Side-chain replacements in a minibinder against polyhydroxyalkanoic acid synthase

The site on polyhydroxyalkanoic acid synthase from Methylobacterium posed a problem of shape and polarity: a binder had to cover an uneven, largely hydrophobic surface while accommodating the charged and polar groups around it. No experiment was performed, and all structures and effects on binding were computed.

Target sequence: MPKHITLAIPHGLGAEEVRRRLDRQTDWALRRLEKENISVAMTDWSQGGRTFTARALGQDVSGNVVVADDSLWLEAKMPWTIGVFAPAIEAVAKHYAARLLAPGGVA

Starting binder, 81 residues: MSKEEKLEFYLLAYNFFETGDEKYKKEVEKRINDYDEDARIIASFAFKLYKFYDPDNPDFKKILANSLAKIIFKLYKEIKQ

This is the structural model for those sequences.
Amino acid sequence: MPKHITLAIPHGLGAEEVRRRLDRQTDWALRRLEKENISVAMTDWSQGGRTFTARALGQDVSGNVVVADDSLWLEAKMPWTIGVFAPAIEAVAKHYAARLLAPGGVA
Amino acid sequence: MSKEEKLEFYLLAYNFFETGDEKYKKEVEKRINDYDEDARIIASFAFKLYKFYDPDNPDFKKILANSLAKIIFKLYKEIKQ
């Protein structure tokens, strides 16, 4: 069965600042994922959101990120072989979101 | 491959995340090309996720182990039928 993840993470930075931080992190994140043979493609920002696709081990994950003034939203859909680890994927996502949204930001 | 062989394979991965003993991870890696596609994907992805874990979160390995335990219990029930 396919698996769906939804995360909502509050912040007080305003949407423009969070998008700026996300954009600054994109190169690093894609390079780190590529070291693990995980390729990611993303759309440009449109109305505060963007979609992504990821491919790992021949499996496709798709989802979207929406940045609101007071929250960050992540949705993803994945095949069952990846979805087995939905709780771990959420833990990783929450960890990096916390770093992204921290005071002082990510340099 | 038999369900029993797949169960043994998942147990090796599970034991690595439960104990931290590298012998289990090495045995998974040694056997990984002998197993069916689903088992290879599941074990390989667990190891990829482990590389992204928060080093200050001691529960991350437990989260991975619990995910494997769900598959293990489902497979065990199928063997008993």

The starting binder met the target mainly through its third and fourth helices. Each variant was made from, and compared with, the best design up to that point, called the working design.

The first replacement, Tyr50Phe, removed a hydroxyl from a third-helix residue with no lasting target contact. Once it was made, the predicted interaction was preserved. Phenylalanine also stayed out of the interface, and the replacement was not kept.

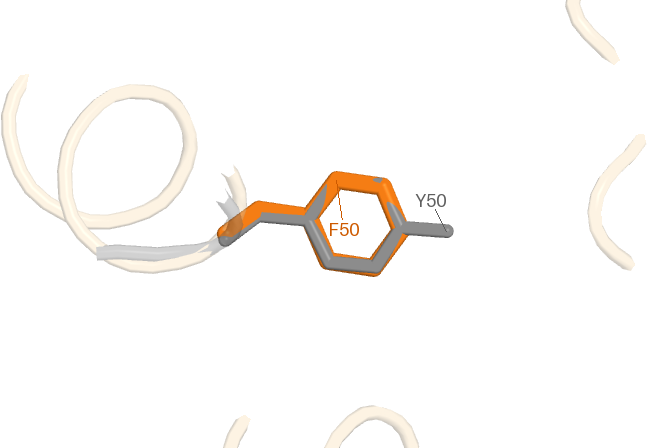
Tyr50Phe, with the old side chain gray and the new one orange; target residues, blue in these close-ups, are too distant to appear. Dashes in these pictures mark polar contacts in a single prediction; the description keeps to bonds found in a majority of the models.

The next variant combined Ile41Val, Ala46Val, Phe60Ile and Leu68Phe. Ile41 had touched target Leu57, Gln59 and Thr81, Ala46 and Leu68 had met target Phe85, and Phe60 had covered target Ala88, Ala91 and Val92. Carrying these, the binder was predicted to be much weaker. Val41 retained only Gln59 and Ile60 only Ala88, while Val46 and Phe68 still met Phe85. Reduced coverage or crowding around Phe85 may have contributed, but the effects could not be separated.

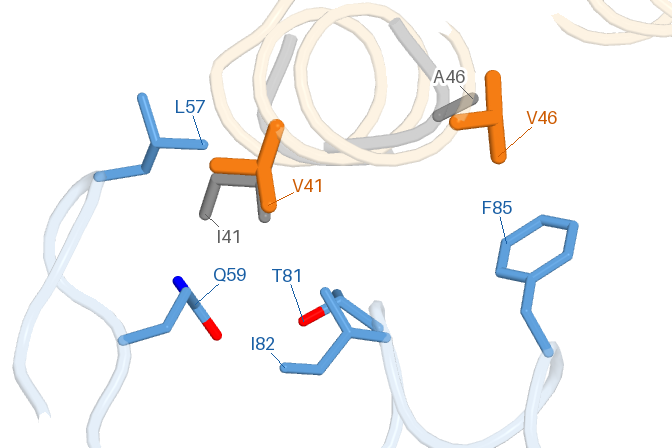
Ile41Val and Ala46Val with target Leu57, Gln59, Thr81, Ile82 and Phe85.

Phe52Leu changed a residue that lay against target Arg32, Leu33, Glu36 and Val92 and hydrogen-bonded through its backbone to target Tyr96. With it, modelled binding stayed about level. Leucine kept Arg32, Leu33 and the hydrogen bond, although binder Lys51 lost its salt bridge to Glu36. The aromatic ring appeared dispensable, but the working design was left unchanged.

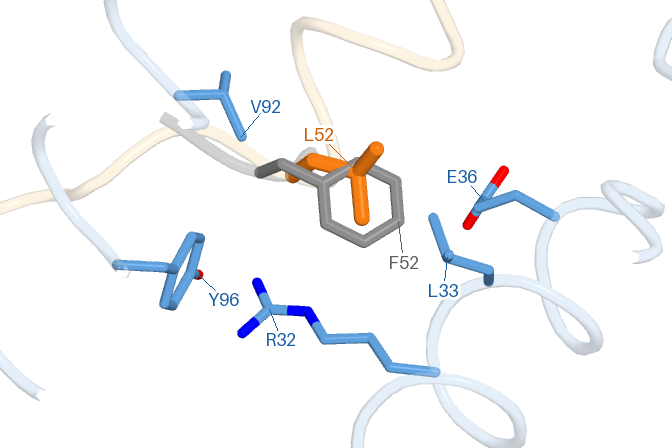
Phe52Leu with target Arg32, Leu33, Glu36, Val92 and Tyr96.

Asp38Lys, Ile42Leu, Lys51Asp and Ile71Gly came together. Asp38 and Ile42 had touched target Trp80 and Thr81, with Ile42 also reaching Phe85; Lys51 had paired with target Glu36, and Ile71 had covered target Val84. Incorporating them reduced predicted affinity. Leu42 kept its partners, but Lys38 lost Trp80, Gly71 scarcely reached the target, and Asp51 placed a negative charge beside Glu36. Repulsion and lost hydrophobic contact were both plausible causes.

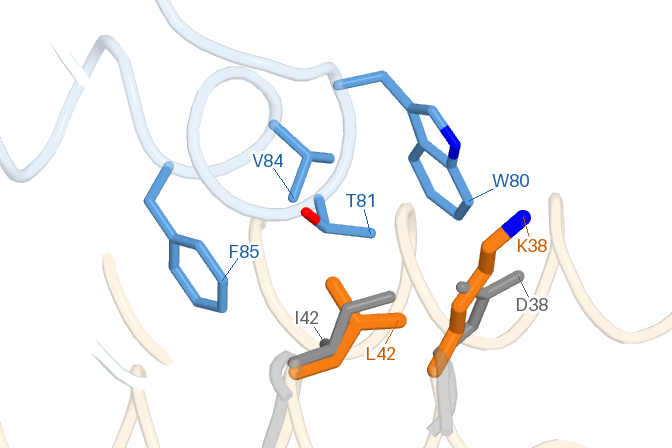
Ile42Leu and Asp38Lys with target Trp80, Thr81, Val84 and Phe85.

Lys3Leu altered a first-helix residue lying outside the interface. The binder bearing it performed like the working design in the model. Leucine found no target surface to bury, and it was not adopted.

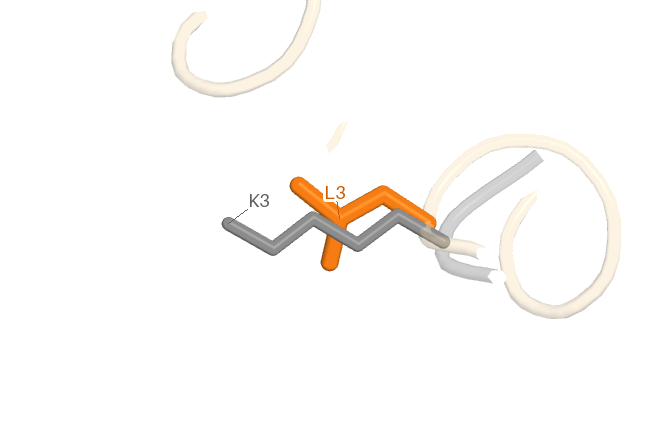
Lys3Leu, with no target residue near enough to show.

Another variant joined Glu18Ala, Ala46Gly, Tyr53Phe and Lys62Gln. Of the original residues, only Ala46 had a persistent partner, target Phe85. Once these were made, the predicted interaction was strengthened, and this became the working design. Gly46 only grazed Phe85, which binder Phe17 now reached, and Phe53 met target Val92. Ala18 and Gln62 stayed clear of the target, and binder Asp54 lost its hydrogen bond to target His95. Removing the methyl group at 46 may have let Phe85 settle against Phe17, though no single replacement could be credited.

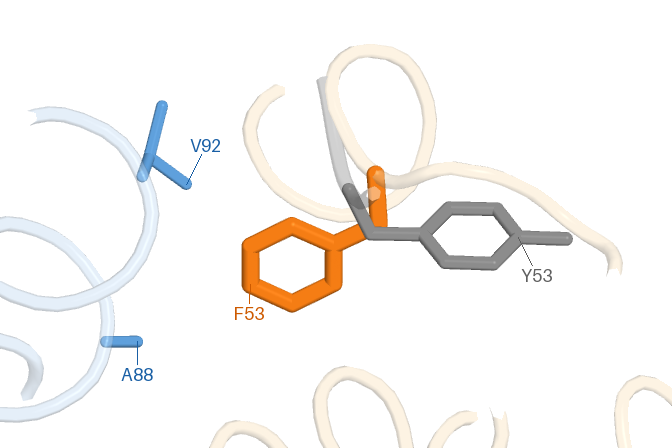
Tyr53Phe with target Ala88 and Val92.

Asp38Phe, Ile41Leu, Phe53Trp and Leu64Glu replaced residues that had touched, respectively, target Trp80 and Thr81; Leu57, Gln59 and Thr81; Val92; and Phe85. Carrying them, the binder was expected to be far weaker. Its pose shifted, leaving Leu41 and Trp53 in marginal contact, Phe38 against Trp80 and Val84, and Glu64 against Val92. A carboxylate on this hydrophobic face was a likely liability, as burying charge costs hydration, but it was not tested alone.

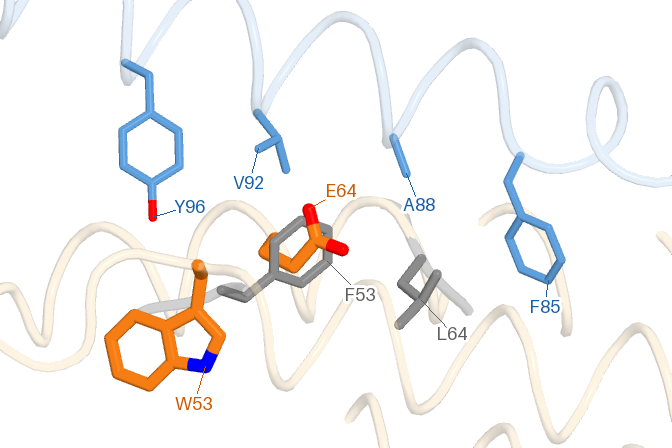
Phe53Trp and Leu64Glu with target Phe85, Ala88, Val92 and Tyr96.

Asp38His, Ile41Val, Ile42Pro and Lys48Gly all fell in the third helix. The first three positions had covered the target around Thr81, while Lys48 had touched target Ile38 and Leu57 and hydrogen-bonded to the backbone of target Glu36. With these replacements, predicted binding fell sharply. The model could not place the binder reliably, so no new contacts could be assigned. Proline and glycine both tend to destabilize helices and may have disrupted this one.

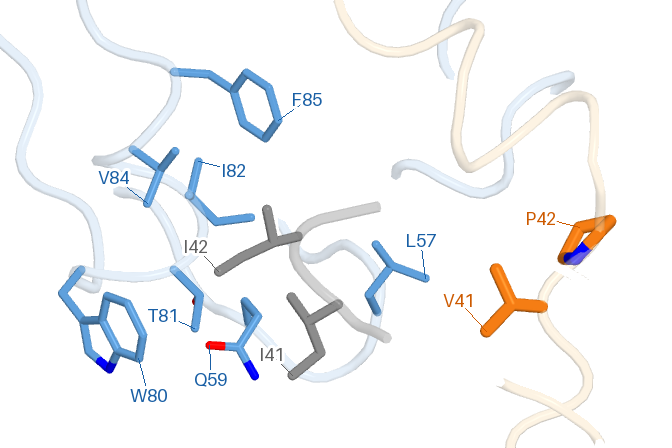
Ile42Pro and Ile41Val laid onto the earlier design's pose, with target Leu57, Gln59, Trp80, Thr81 and Phe85.

Ile63Phe enlarged a fourth-helix residue resting on target Pro87 and Ala88. Incorporating it lowered computed affinity. The ring kept both partners and also reached target Ala91, so the contacts did not explain the decline. A rigid aromatic group may have fitted these small residues less well.

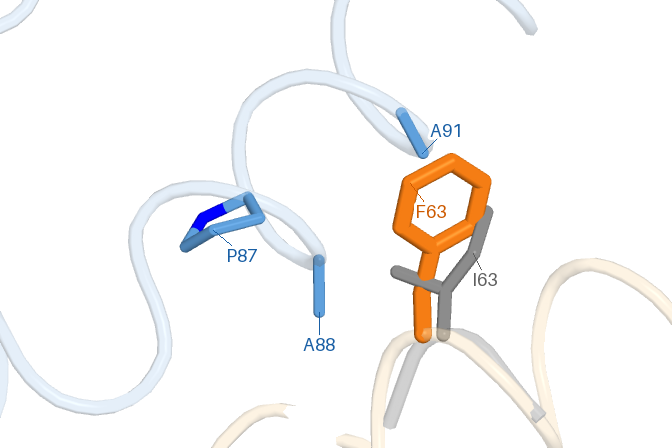
Ile63Phe with target Pro87, Ala88 and Ala91.

Met1Pro changed the binder's N-terminal residue, which had no regular contact with the target. The binder bearing it was predicted to outperform the working design and took its place. Proline made no contact either, and the interface offered no explanation for the gain.

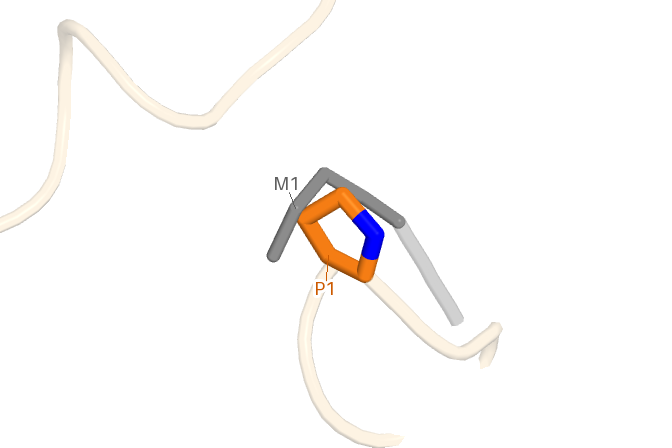
Met1Pro, with no target residue near enough to show.

Ile42Phe, Ser44Asp, Lys48Arg and Phe52Leu were then combined. Ile42 had touched target Trp80, Thr81, Val84 and Phe85, Ser44 and Lys48 had flanked target Leu57, and Phe52 had met target Arg32, Leu33 and Glu36. Once they were made, the modelled interaction was severely undermined. Phe42 and Asp44 kept their partners, and Arg48 added a hydrogen bond to the backbone of target Asn37. However, Leu52 lost Leu33 and Glu36, and binder Phe17 lost Phe85. Since Phe52Leu alone had been tolerated, bulk at 42 or charge beside Leu57 seemed likelier causes.

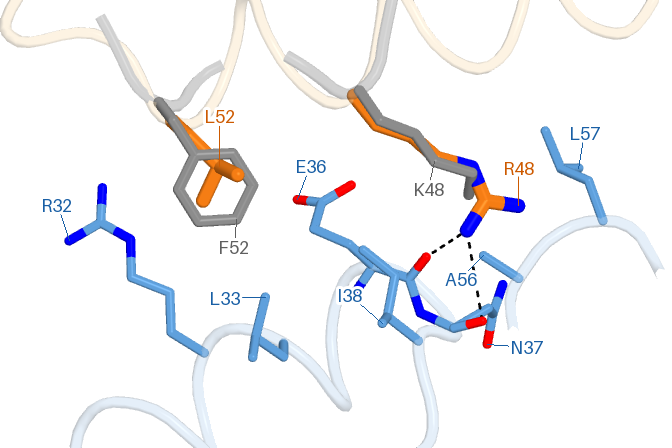
Lys48Arg and Phe52Leu with target Arg32, Leu33, Glu36, Asn37, Ile38 and Leu57.

Glu37Lys reversed a charge on the third helix at a position without a stable target partner. Carrying it, the binder was predicted to bind about as well as the working design. Lysine likewise engaged nothing, suggesting that this charge mattered little, and it was not retained.

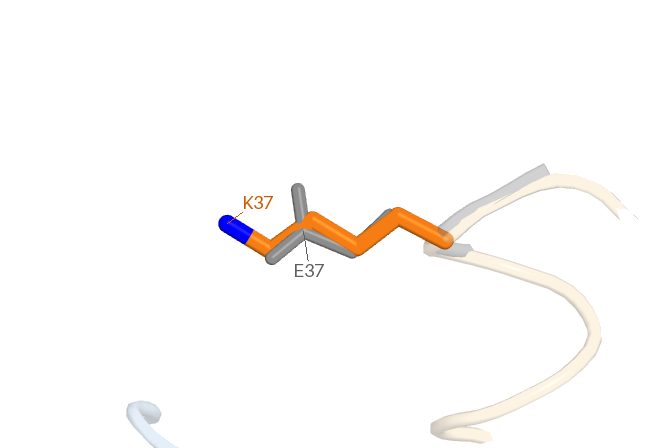
Glu37Lys, with no target residue near enough to show.

Gly46Met added a long side chain where glycine had only brushed target Phe85. With it, predicted binding dropped steeply. Methionine contacted Phe85, but binder Phe17 no longer did, and new hydrogen bonds from binder Asp54 and Ser67 did not compensate. Methionine probably occupied space that Phe85 needed, consistent with the earlier results for valine and glycine here.

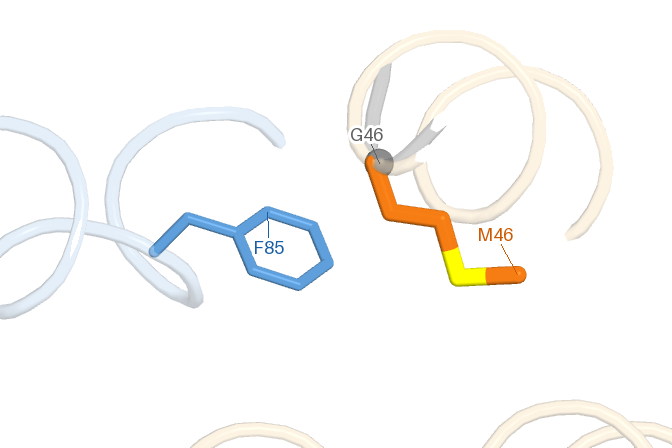
Gly46Met with target Phe85.

Ile41Val, Ile42Lys, Leu49Phe and Phe52Leu spanned the third helix. Ile41 had touched target Gln59 and Thr81, Ile42 the target patch from Trp80 to Phe85, Leu49 target Phe85 and Ile89, and Phe52 the area around target Leu33. Incorporating them greatly reduced expected affinity. No dependable binding arrangement emerged. Lysine in a hydrophobic patch and added bulk at 49 were possible causes, though neither was isolated in this variant.

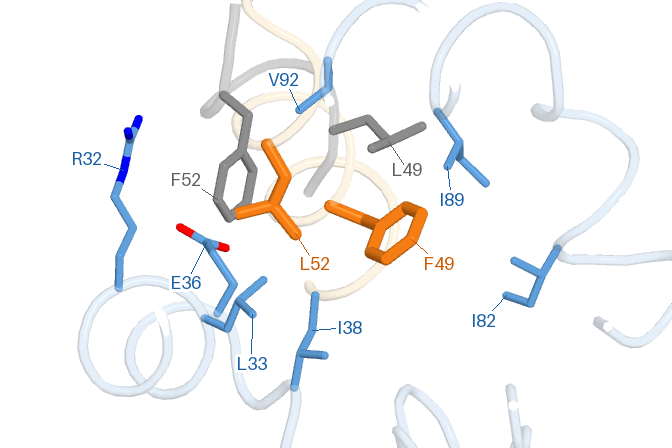
Phe52Leu and Leu49Phe laid onto the earlier design's pose, with target Arg32, Leu33, Glu36, Ile89 and Val92.

Ser44Asn, Phe52Tyr, Leu64Ala and Ser67Ala formed the next variant. Ser44 had touched target Leu57, Phe52 target Arg32, Leu33 and Glu36, and both Leu64 and Ser67 target Phe85, with Ser67 also meeting Val84. The binder bearing them underperformed the working design in the prediction. Tyr52 hydrogen-bonded to Arg32 and Glu36 but lost Leu33, while the other three kept their partners. The new polar bonds may not have offset thinner hydrophobic coverage, including the shorter side chain at 64.

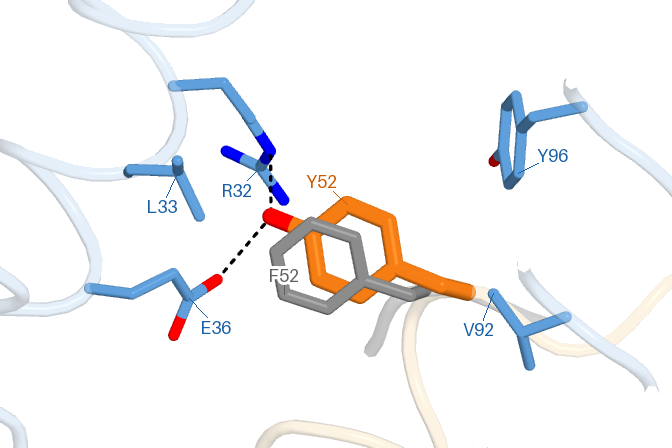
Phe52Tyr with target Arg32, Leu33, Glu36, Val92 and Tyr96.

Pro55Glu replaced a loop residue that had not engaged the target. Once it was made, the computed interaction was essentially preserved. Glu55 remained unengaged, but binder Asp54 gained a hydrogen bond to target His95 and a salt bridge to target Arg99, while binder Phe52 lost its links to target Glu36 and Tyr96. These changes may have cancelled, and proline was kept.

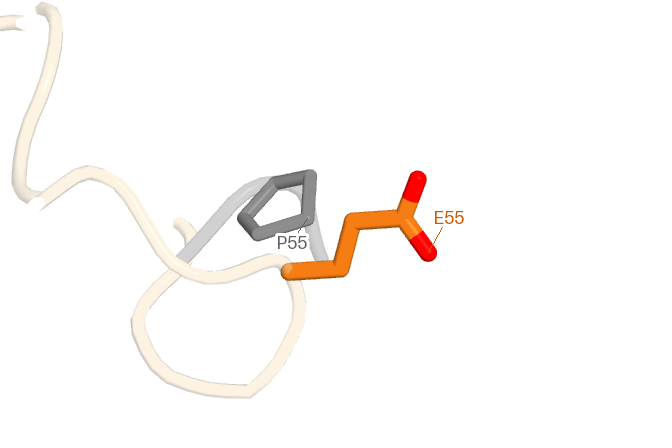
Pro55Glu, with no target residue near enough to show.

Leu49Phe, made alone, enlarged a residue seated against target Phe85 and Ile89. Carrying it, the binder was predicted to be weaker. The ring kept Ile89 and reached target Ala88 and Val92 but left Phe85, and binder Phe45, Lys48 and Ile63 each lost a partner. The extra bulk probably disturbed the fit of both helices.

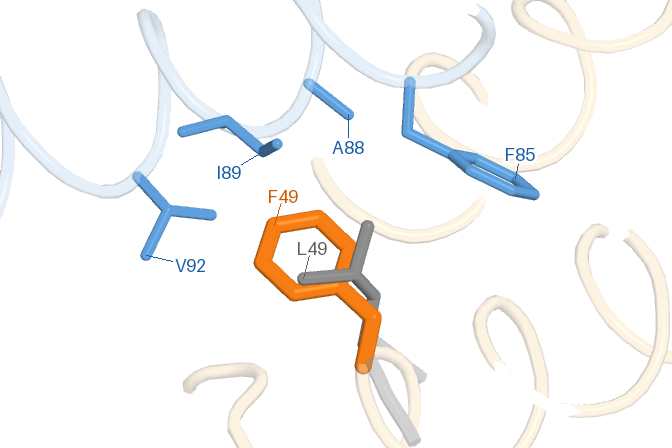
Leu49Phe with target Phe85, Ala88, Ile89 and Val92.

Asp38Gln, Phe45Met, Leu64Ile and Leu68Phe were made together. Asp38 had touched target Trp80 and Thr81, Phe45 target Leu57, Ile82, Phe85 and Ile89, and both leucines target Phe85. With these replacements, modelled binding went down. Gln38 lost Thr81, Met45 lost Ile89, and Ile64 made only glancing contact. Phe68 still met Phe85, but binder Phe17 did not. A looser enclosure of Phe85 was a reasonable inference, without implicating any one replacement.

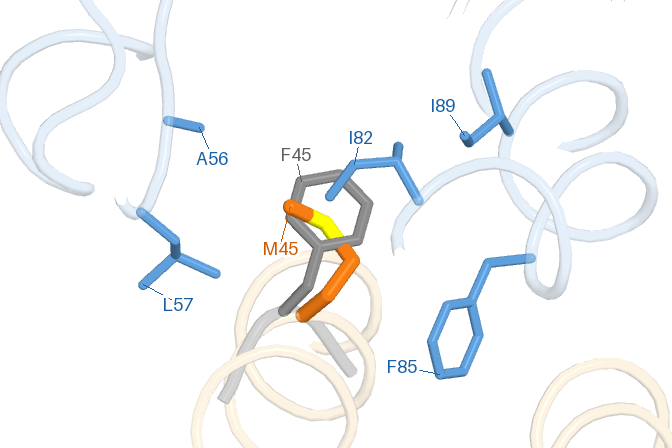
Phe45Met with target Ala56, Leu57, Ile82, Phe85 and Ile89.

Phe52Leu was tested alone again, now in the current working design, where the phenylalanine touched target Arg32, Leu33 and Glu36. Incorporating it did not appreciably alter predicted affinity. Leucine kept these partners, and its backbone hydrogen-bonded to Arg32 instead of Tyr96. An aliphatic side chain again seemed sufficient, but it was not carried forward.

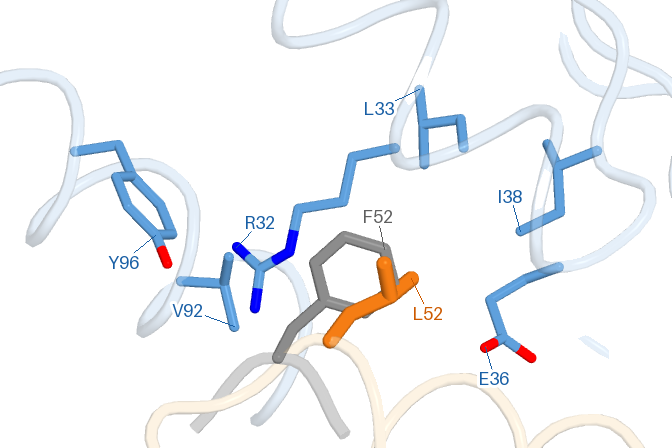
Phe52Leu with target Arg32, Leu33, Glu36, Ile38, Val92 and Tyr96.

The best design overall carried Met1Pro, Glu18Ala, Ala46Gly, Tyr53Phe and Lys62Gln. It was predicted to bind better than the starting binder, and its interface was modelled with confidence.

Final sequence: PSKEEKLEFYLLAYNFFATGDEKYKKEVEKRINDYDEDARIIASFGFKLYKFFDPDNPDFKQILANSLAKIIFKLYKEIKQ

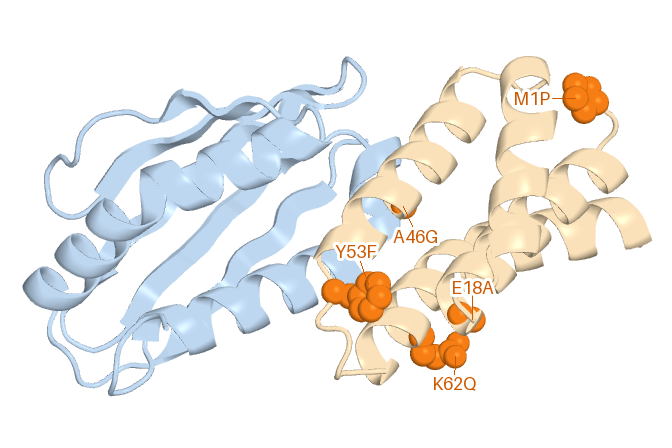
The final complex, with the target pale blue, the binder pale orange, and side chains that differ from the start as orange spheres.

The predictions favored a close hydrophobic enclosure of target Phe85, formed by binder Phe17, Ile42, Phe45, Leu49, Leu64 and Leu68, with Ser67 alongside and minimal bulk at 46. Binder Ile41, Phe60, Ile63 and Ile71 extended the nonpolar coverage toward target Thr81, Ala91, Pro87 and Val84. Aliphatic side chains were preferred to phenylalanine at 49 and 63, whereas position 52 accepted either leucine or phenylalanine. At the polar edge, the best design kept Lys48 and Lys51 directed at the backbone and carboxylate of target Glu36.

Single replacements argued most directly against enlarging binder positions 46, 49 and 63, even when this added contacts. Combined replacements suggested, less certainly, avoiding charge at 42, 44 and 64, an acid at 51, shortened side chains at 41, 60 and 71, and proline or glycine in place of the third helix's anchoring residues Ile42 and Lys48. Overall, the predictions favored hydrophobic side chains sized to the available space, with room left for the target's Phe85.